# A nanobody meets a bacterial SH3 domain

Picture a glutamate on a surface of strands, its negative charge lying near a pair of arginines. It is the landmark of our site on the target, an SH3 domain-containing protein from Gammaproteobacteria.

Here is the target: MKLSLLKLEDKISTPMKILTVIKRHQSNYPHPISFKKGDILSVGRRDEEYEGWLRVTTKDGNEGWAPEQYINVRSRYGIAMENYCAKELDTYVGEQLLVLHELNEWVWVKNSNERCGWVPLKTTK

And here is our starting binder, a nanobody: QVQLVESGGGLVQAGDSLRLSCAASGRTDSIIVMGWFRQAPGKERERVASILVAVESPDYADSVKGRFTISRDNAKRTLYLQMNTLKPEDTAVYYCAAKREGEPYYWGQGTQVTVSS

Computed backbone of the complex, before any changes:
């Protein structure tokens, strides 16, 4: 038995989706927000470019975008329903990315260096 | 435009208590976070405590947990920092700060707190 058979079984049990970068993405957030399930957040405006992203502020005053699906919104505040990190990946054209999940026109991906982060779906094919 | 004016600093002895106040004026209706920061000589400014205005939910730096309490009086537009069991390490200029969505913090002028042993 070989290690490659174990890797194949993992791929079969977890559908694998690979995207190829067609447009370079560069992160704009040196200090991405993160929160844990149960955290209280200030909830502000919606993103106008990508549906489903809310502007949130964590207790420490850090501000960023988060998927509405992860937040139980109560007027001007919300309660986190999931753990979340807003980290984005810098990409290069032709790079192949393993999709871990897709949400609101973005994908949470893993690159060949085993780093995870958000990338806009439209920068890939 | 948000203006912030701190008061209540001073010279105290280790173990004493002090209460800082910050009066906010201007466009205060859109503030989402208020907080206290401090800067000791030769050190970077650090967050001490902050509060989410919509729900009055506080957060504290580890170095002050259990000793300091942040609070607001919404009617008076005033932020407070109750500082108990003061230590010489708490010596710093304390700054009130306020944040509106998508903007950097607004800062007060600072108030000196000096804790002698």
């Amino acid at each position: 038995m070989k290690l490659s058979l174990l890797k194949l079984e993992d791929k079969i049990s977890t559908p694998m989706k690979i995207l190829t970068v067609i447009k370079r993405h560069q992160s704009n957030y040196p200090h991405p927000i993160s929160f844990k399930k149960g955290d209280i957040l200030s909830v502000g405006r919606r993103d106008e470019e990508y549906e489903g992203w809310l502007r949130v502020t964590t207790k420490d005053g850090n501000e960023g975008w988060a998927p509405e699906q992860y937040i139980n919104v109560r007027s001007r505040y919300g309660i986190a329903m999931e753990n979340y990190c807003a980290k984005e990946l810098d990409t290069y054209v032709g790079e192949q990315l393993l999709v871990l999940h897709e949400l609101n026109e973005w994908v949470w991906v893993k690159n060949s260096n085993e780093r995870c982060g958000w990338v806009p779906l439209k920068t890939t094919k | 435009q948000v203006q912030l004016v701190e008061s209540g600093g001073g010279l105290v002895q280790a173990g004493d208590s002090l209460r800082l106040s910050c009066a906010a004026s201007g466009r205060t209706d859109s503030i989402i976070v208020m907080g206290w920061f401090r800067q000791a000589p030769g050190k970077e400014r650090e967050r001490v405590a902050s509060i989410l205005v919509a729900v009055e939910s506080p957060d504290y730096a580890d170095s002050v947990k259990g000793r300091f309490t942040i609070s607001r009086d919404n009617a008076k537009r005033t932020l407070y920092l109750q500082m108990n069991t003061l230590k010489p390490e708490d010596t710093a200029v304390y700054y009130c700060a306020a944040k509106r969505e998508g903007e950097p913090y607004y800062w007060g002028q600072g108030t000196q707190v000096t804790v002698s042993s």

Nothing here is measured: structures and binding effects alike are computational predictions. Numbering runs sequentially along each chain, with no antibody scheme.

That glutamate is target Glu63, and the arginines are Arg45 and Arg55. The binder's CDR3 loop faces them, CDR1 lies over target Thr57 and Gly61, and CDR2 reaches target Ile40, Leu41, Lys59 and Tyr77. We build each mutant on the best binder so far, the baseline.

## 1. Ser50Thr/Leu52Tyr/Val55Ser

We begin in CDR2. Binder Ser50 hydrogen-bonds to the backbone of target Lys59, Leu52 rests against target Ile40, Leu41 and Lys59, and Val55 meets target Tyr77.

In our screen, Ser50Thr/Leu52Tyr/Val55Ser is predicted to weaken binding greatly. No reliable pose emerges. Tyrosine may be too bulky for the leucine's place, but we cannot separate the mutations.

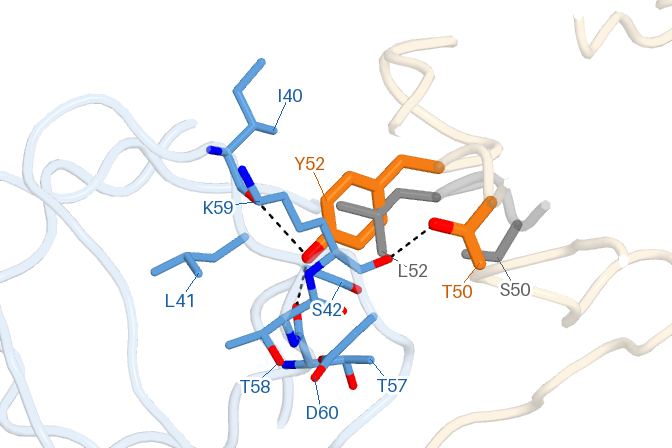
Leu52Tyr and Ser50Thr near target Ile40, Leu41 and Lys59, with old side chains gray, new ones orange and target residues blue. Throughout, dashed lines are the polar contacts of just the one model drawn; some don't hold up in repeat predictions, and the text doesn't count them.

## 2. Ser57Ala

Binder Ser57, also in CDR2, only grazes target Ile40. Engineered into the baseline, Ser57Ala tightens predicted binding, so we carry it forward.

The alanine merely brushes target Lys59, but its neighbours shift. Binder Leu52 trades target Ile40 for Thr57 and Thr58, while binder Val55 picks up Ile40. Removing the hydroxyl probably helps by letting the loop settle differently.

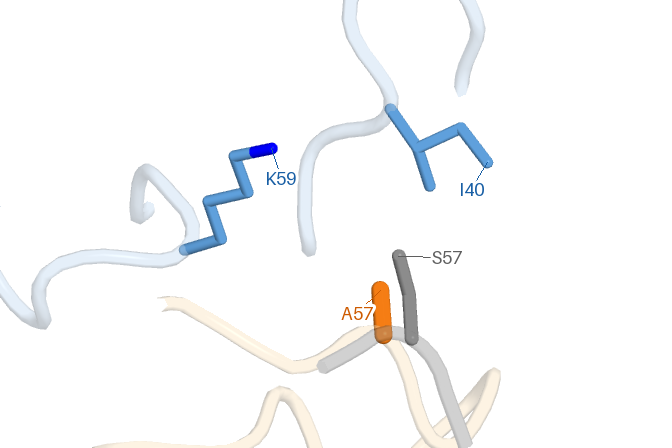
Ser57Ala beside target Ile40 and Lys59.

## 3. Ser50Glu/Glu101Leu/Tyr105Gln

Binder Ser50 holds the target's Lys59 backbone. In CDR3, Glu101 makes a salt bridge to target Arg45 and a hydrogen bond to its backbone, while Tyr105 skims target Asp60 and Gly61.

Ser50Glu/Glu101Leu/Tyr105Gln is likely very detrimental to binding, and its placement is uncertain. Leucine cannot reproduce the glutamate's polar bonds, which may be part of the cost.

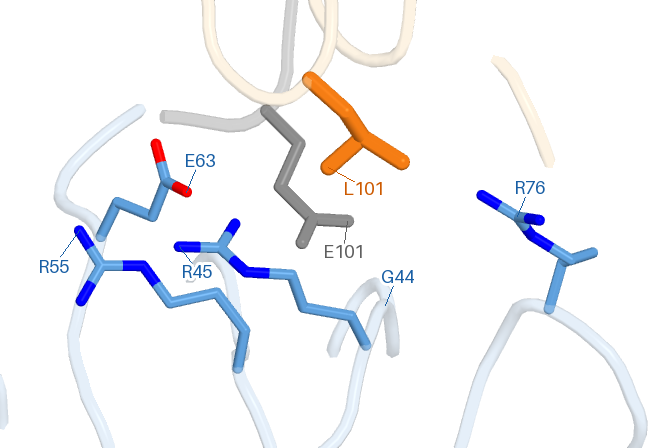
Glu101Leu, laid onto the baseline pose, near target Arg45, Arg55 and Glu63.

## 4. Pro58Tyr/Arg100Gln/Glu101Leu

Binder Pro58 lightly touches target Lys59, Arg100 lightly touches target Glu63, and Glu101 pairs with target Arg45.

Predicted binding strength for Pro58Tyr/Arg100Gln/Glu101Leu seems far lower than for the baseline. We have no trustworthy contacts to read. Glu101Leu is a suspect again, although losing the proline could also alter the shape of CDR2.

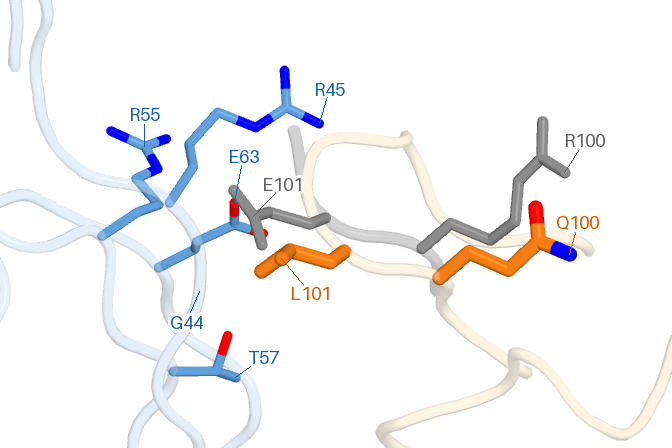
Glu101Leu and Arg100Gln near target Arg45, Arg55 and Glu63.

## 5. Glu101Trp

Now we change binder Glu101 alone. Besides bonding to target Arg45, it lies against Gly44 and Arg55, close to the like charge of Glu63.

Our screen predicts that Glu101Trp weakens binding. The ring spreads across target Ser42, Val43, Gly44, Arg55, Val56, Thr57 and Glu63, but the bonds to Arg45 disappear. Apparently the broader coverage does not repay that loss.

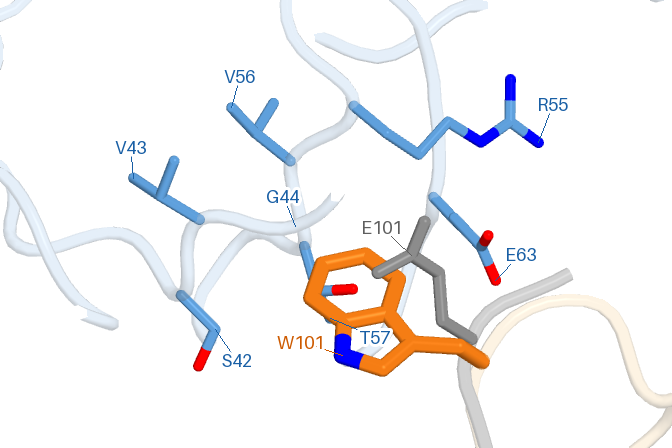
Glu101Trp against target Ser42, Val43, Gly44, Arg55 and Thr57.

## 6. Leu52Glu/Pro58Tyr/Lys99Asn

Binder Leu52 nestles among target Leu41, Thr57, Thr58 and Lys59, with binder Pro58 at the fringe. In CDR3, Lys99 forms a salt bridge with target Glu63.

Built into the baseline, Leu52Glu/Pro58Tyr/Lys99Asn sharply loosens modelled binding, leaving no dependable pose. Putting a charge in a packed position and removing a salt bridge could each be expensive.

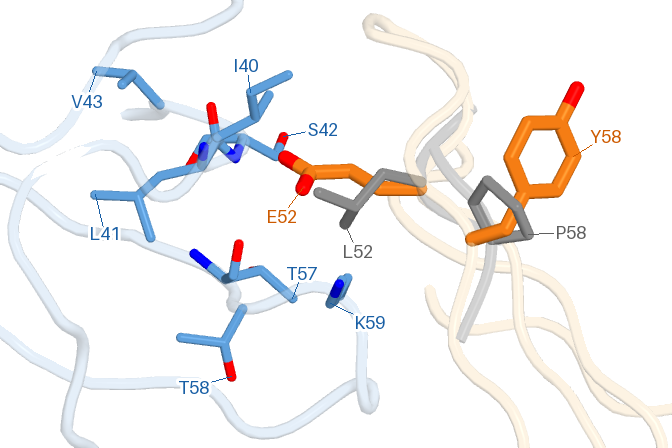
Leu52Glu and Pro58Tyr, overlaid on the baseline pose, near target Leu41, Thr58 and Lys59.

## 7. Ile32Val/Glu101Trp/Gly102Asp

Binder Ile32, in CDR1, leans on target Thr57. Glu101 still pairs with target Arg45, and the backbone of Gly102 hydrogen-bonds to target Glu63.

Ile32Val/Glu101Trp/Gly102Asp is predicted to be beneficial for binding, and becomes our baseline. Val32 keeps the Thr57 contact, and Trp101 covers the same strands as before. Asp102 retains the backbone bond and adds salt bridges to target Arg45 and Arg55, despite sitting near Glu63.

Remember that tryptophan alone is unfavorable, so its companions make the difference. Plausibly, the aspartate takes over the charge pairing, leaving position 101 free to pack.

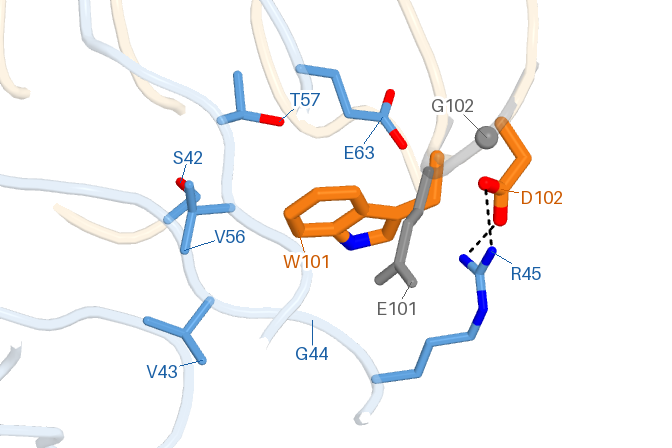
Glu101Trp and Gly102Asp near target Gly44, Arg45, Thr57 and Glu63.

## 8. Val33Pro/Ala54Val/Ala57Leu

Binder Val33 contacts target Thr57 and Gly61, Ala54 scarcely reaches target Ser42 and Arg76, and Ala57 now rests on target Ile40.

Computed binding for Val33Pro/Ala54Val/Ala57Leu seems stronger than for the baseline, so we keep all three. Pro33 and Leu57 retain their predecessors' partners, while Val54 settles against target Ser42, Arg76 and Tyr77. Binder Tyr105 also gains a hydrogen bond to the target's Gly61 backbone. Fuller packing and a stiffer CDR1 may both contribute.

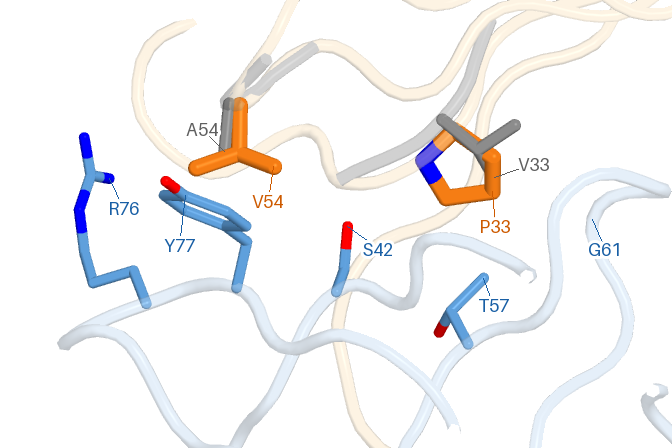
Val33Pro and Ala54Val with target Ser42, Thr57, Gly61, Arg76 and Tyr77.

## 9. Lys99Asp

Here we reverse the charge of binder Lys99, the salt-bridge partner of target Glu63.

Lys99Asp is predicted to weaken binding severely, and the complex cannot be placed with confidence. The likely explanation is that an attraction becomes a repulsion between carboxylates.

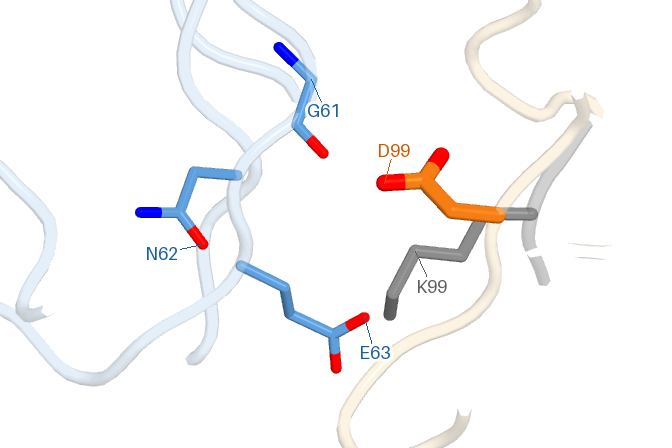
Lys99Asp, laid onto the baseline pose, near target Gly61, Asn62 and Glu63.

## 10. Pro33Val/Val54Ala/Trp101Glu

These mutations restore starting residues. Binder Pro33 touches target Thr57 and Gly61, Val54 touches target Ser42, Arg76 and Tyr77, and Trp101 spans the strands.

Introduced into the baseline, Pro33Val/Val54Ala/Trp101Glu loosens predicted binding. Glu101 recovers its bonds to target Arg45, but Val33 keeps only Gly61, Ala54 keeps only Arg76, and binder Tyr105 loses its hydrogen bond. With Asp102 already present, another acid may be worth less than the packing surrendered.

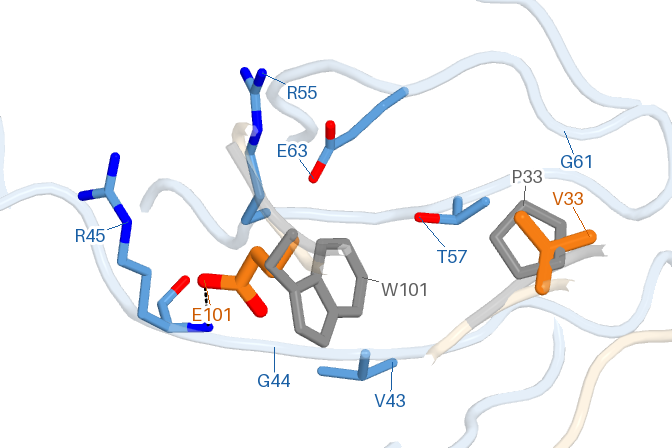
Trp101Glu and Pro33Val near target Arg45, Arg55, Thr57 and Gly61.

## 11. Val32Ser/Lys99Gln/Trp101Asp

Binder Val32 and Trp101 both press on target Thr57, and Lys99 pairs with target Glu63.

Relative to the baseline, Val32Ser/Lys99Gln/Trp101Asp is expected to be highly detrimental to binding. No convincing pose results. The mutant gives up nonpolar surface and a positive charge together, and either could matter.

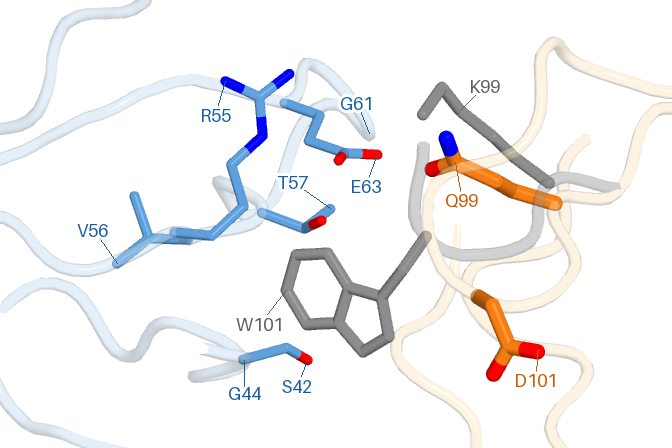
Trp101Asp and Lys99Gln, overlaid on the baseline pose, near target Arg55, Thr57 and Glu63.

## 12. Pro33Tyr/Val54Phe/Asp59Asn

Binder Pro33 sits on target Thr57 and Gly61, and Val54 on target Ser42, Arg76 and Tyr77. Binder Asp59 forms a salt bridge with target Lys59.

Modelled binding for Pro33Tyr/Val54Phe/Asp59Asn seems much weaker than for the baseline. Tyr33 trades target Thr57 for Asp60, Phe54 retains only Arg76, and Asn59 loses the salt bridge. Binder Leu52 also slips off target Thr58. The rings may be too large to seat well, though the lost charge could matter as much.

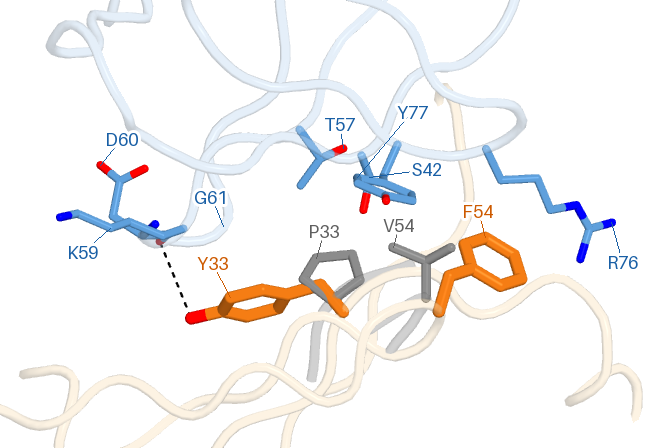
Pro33Tyr and Val54Phe near target Thr57, Asp60, Gly61 and Arg76.

## 13. Asp102Lys

Binder Asp102 now bridges to target Arg45, and its backbone bonds to the like-charged target Glu63. Would a lysine suit this mixed neighbourhood?

In our screen, Asp102Lys is predicted to weaken binding greatly, with no credible pose. Facing the arginines with a positive charge probably costs more than any attraction to Glu63 returns.

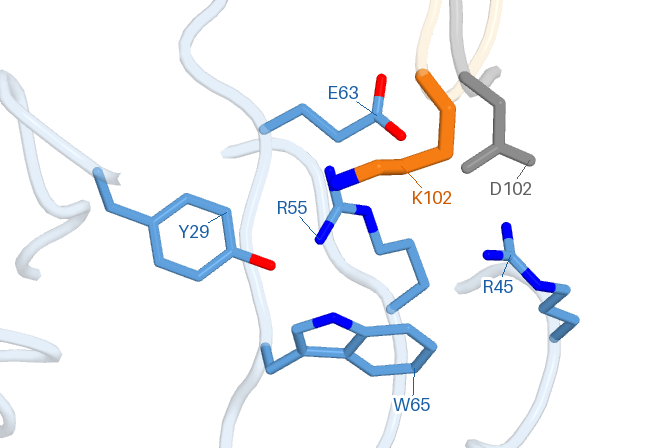
Asp102Lys, laid onto the baseline pose, near target Arg45, Arg55 and Glu63.

## 14. Asp102Ile

Next we give that same position, beside target Arg45 and Glu63, an uncharged side chain.

Engineered into the baseline, Asp102Ile drastically loosens computed binding, and the pose is again uncertain. Repulsion alone therefore cannot explain both substitutions. Each removes the salt bridge and adds bulk, suggesting that a small acid fits best.

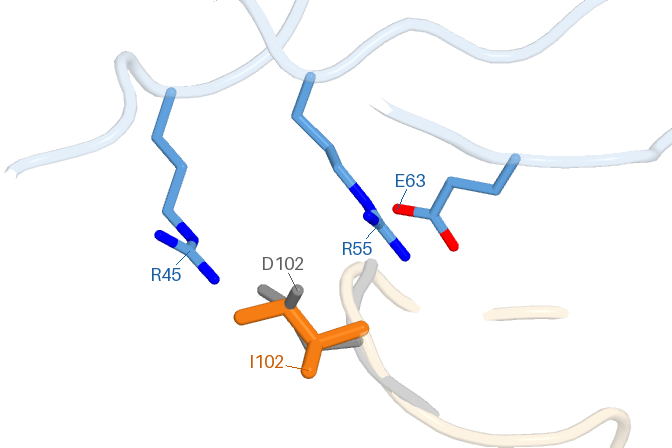
Asp102Ile beside target Arg45, Arg55 and Glu63.

## 15. Lys99Leu

We return to binder Lys99, opposite target Glu63, and replace it with a hydrocarbon side chain.

Lys99Leu is likely very detrimental to binding, with no reliable placement predicted. Since acidic and neutral replacements both fare badly, the positive charge itself appears to matter.

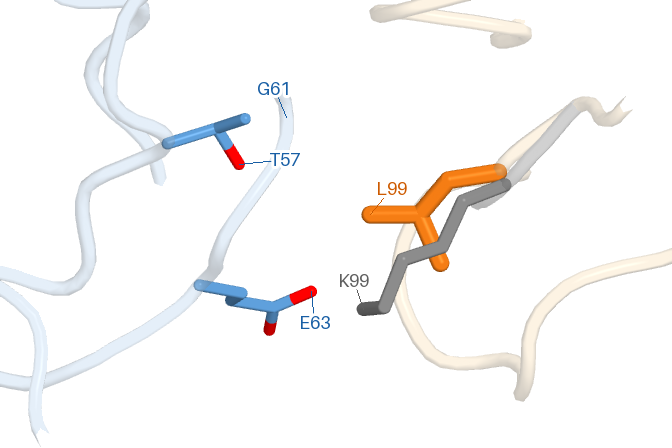
Lys99Leu, overlaid on the baseline pose, near target Thr57, Gly61 and Glu63.

## 16. Leu52Ile

Binder Leu52 fits against target Leu41, Thr57, Thr58 and Lys59. Isoleucine has the same atoms but branches nearer the backbone.

Predicted binding strength for Leu52Ile seems far lower than for the baseline. Without a dependable pose, contacts cannot explain so large an effect. Perhaps this spot demands leucine's particular shape.

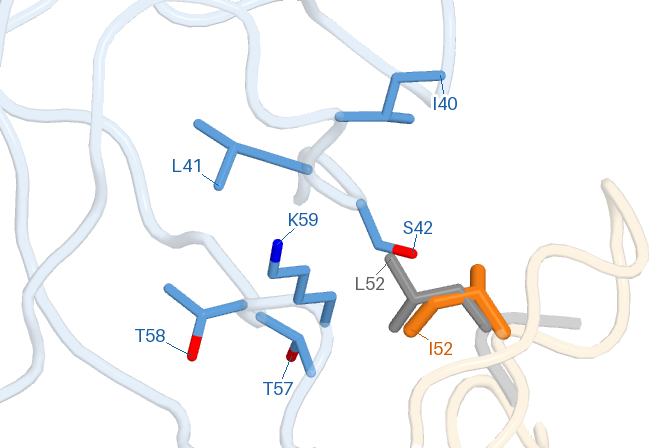
Leu52Ile, laid onto the baseline pose, near target Leu41, Thr57, Thr58 and Lys59.

## What this target wants

Our best design is mutant 8, predicted to bind far better than the start. It carries Ile32Val/Val33Pro/Ala54Val/Ser57Leu/Glu101Trp/Gly102Asp.

Here is its sequence: QVQLVESGGGLVQAGDSLRLSCAASGRTDSIVPMGWFRQAPGKERERVASILVVVELPDYADSVKGRFTISRDNAKRTLYLQMNTLKPEDTAVYYCAAKRWDEPYYWGQGTQVTVSS

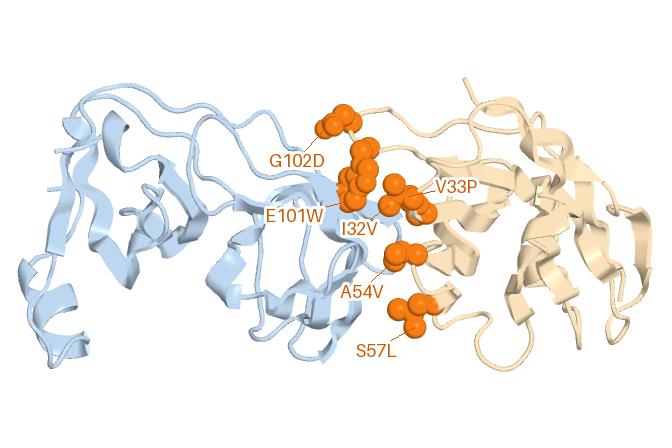
The final complex, with the target pale blue, the binder pale orange and side chains that differ from the start as orange spheres.

The predictions favor complementary charges: binder Lys99 against target Glu63, binder Asp102 against target Arg45 and, less certainly, binder Asp59 against target Lys59. They favor a broad tryptophan at binder position 101, though only in designs that also have the neighbouring aspartate.

Elsewhere on the binder, they favor leucine at 52 and modest nonpolar side chains at 32, 33, 54 and 57, whose final residues are tested only in groups. Binder Ser50 and Tyr105 add hydrogen bonds to the target's backbone.

They argue against neutralizing or reversing the charges at 99 and 102, against even a conservative swap at 52 and, tentatively, against aromatic rings at 33 and 54. On this surface, extra packing seems to pay when the target's charges keep their partners.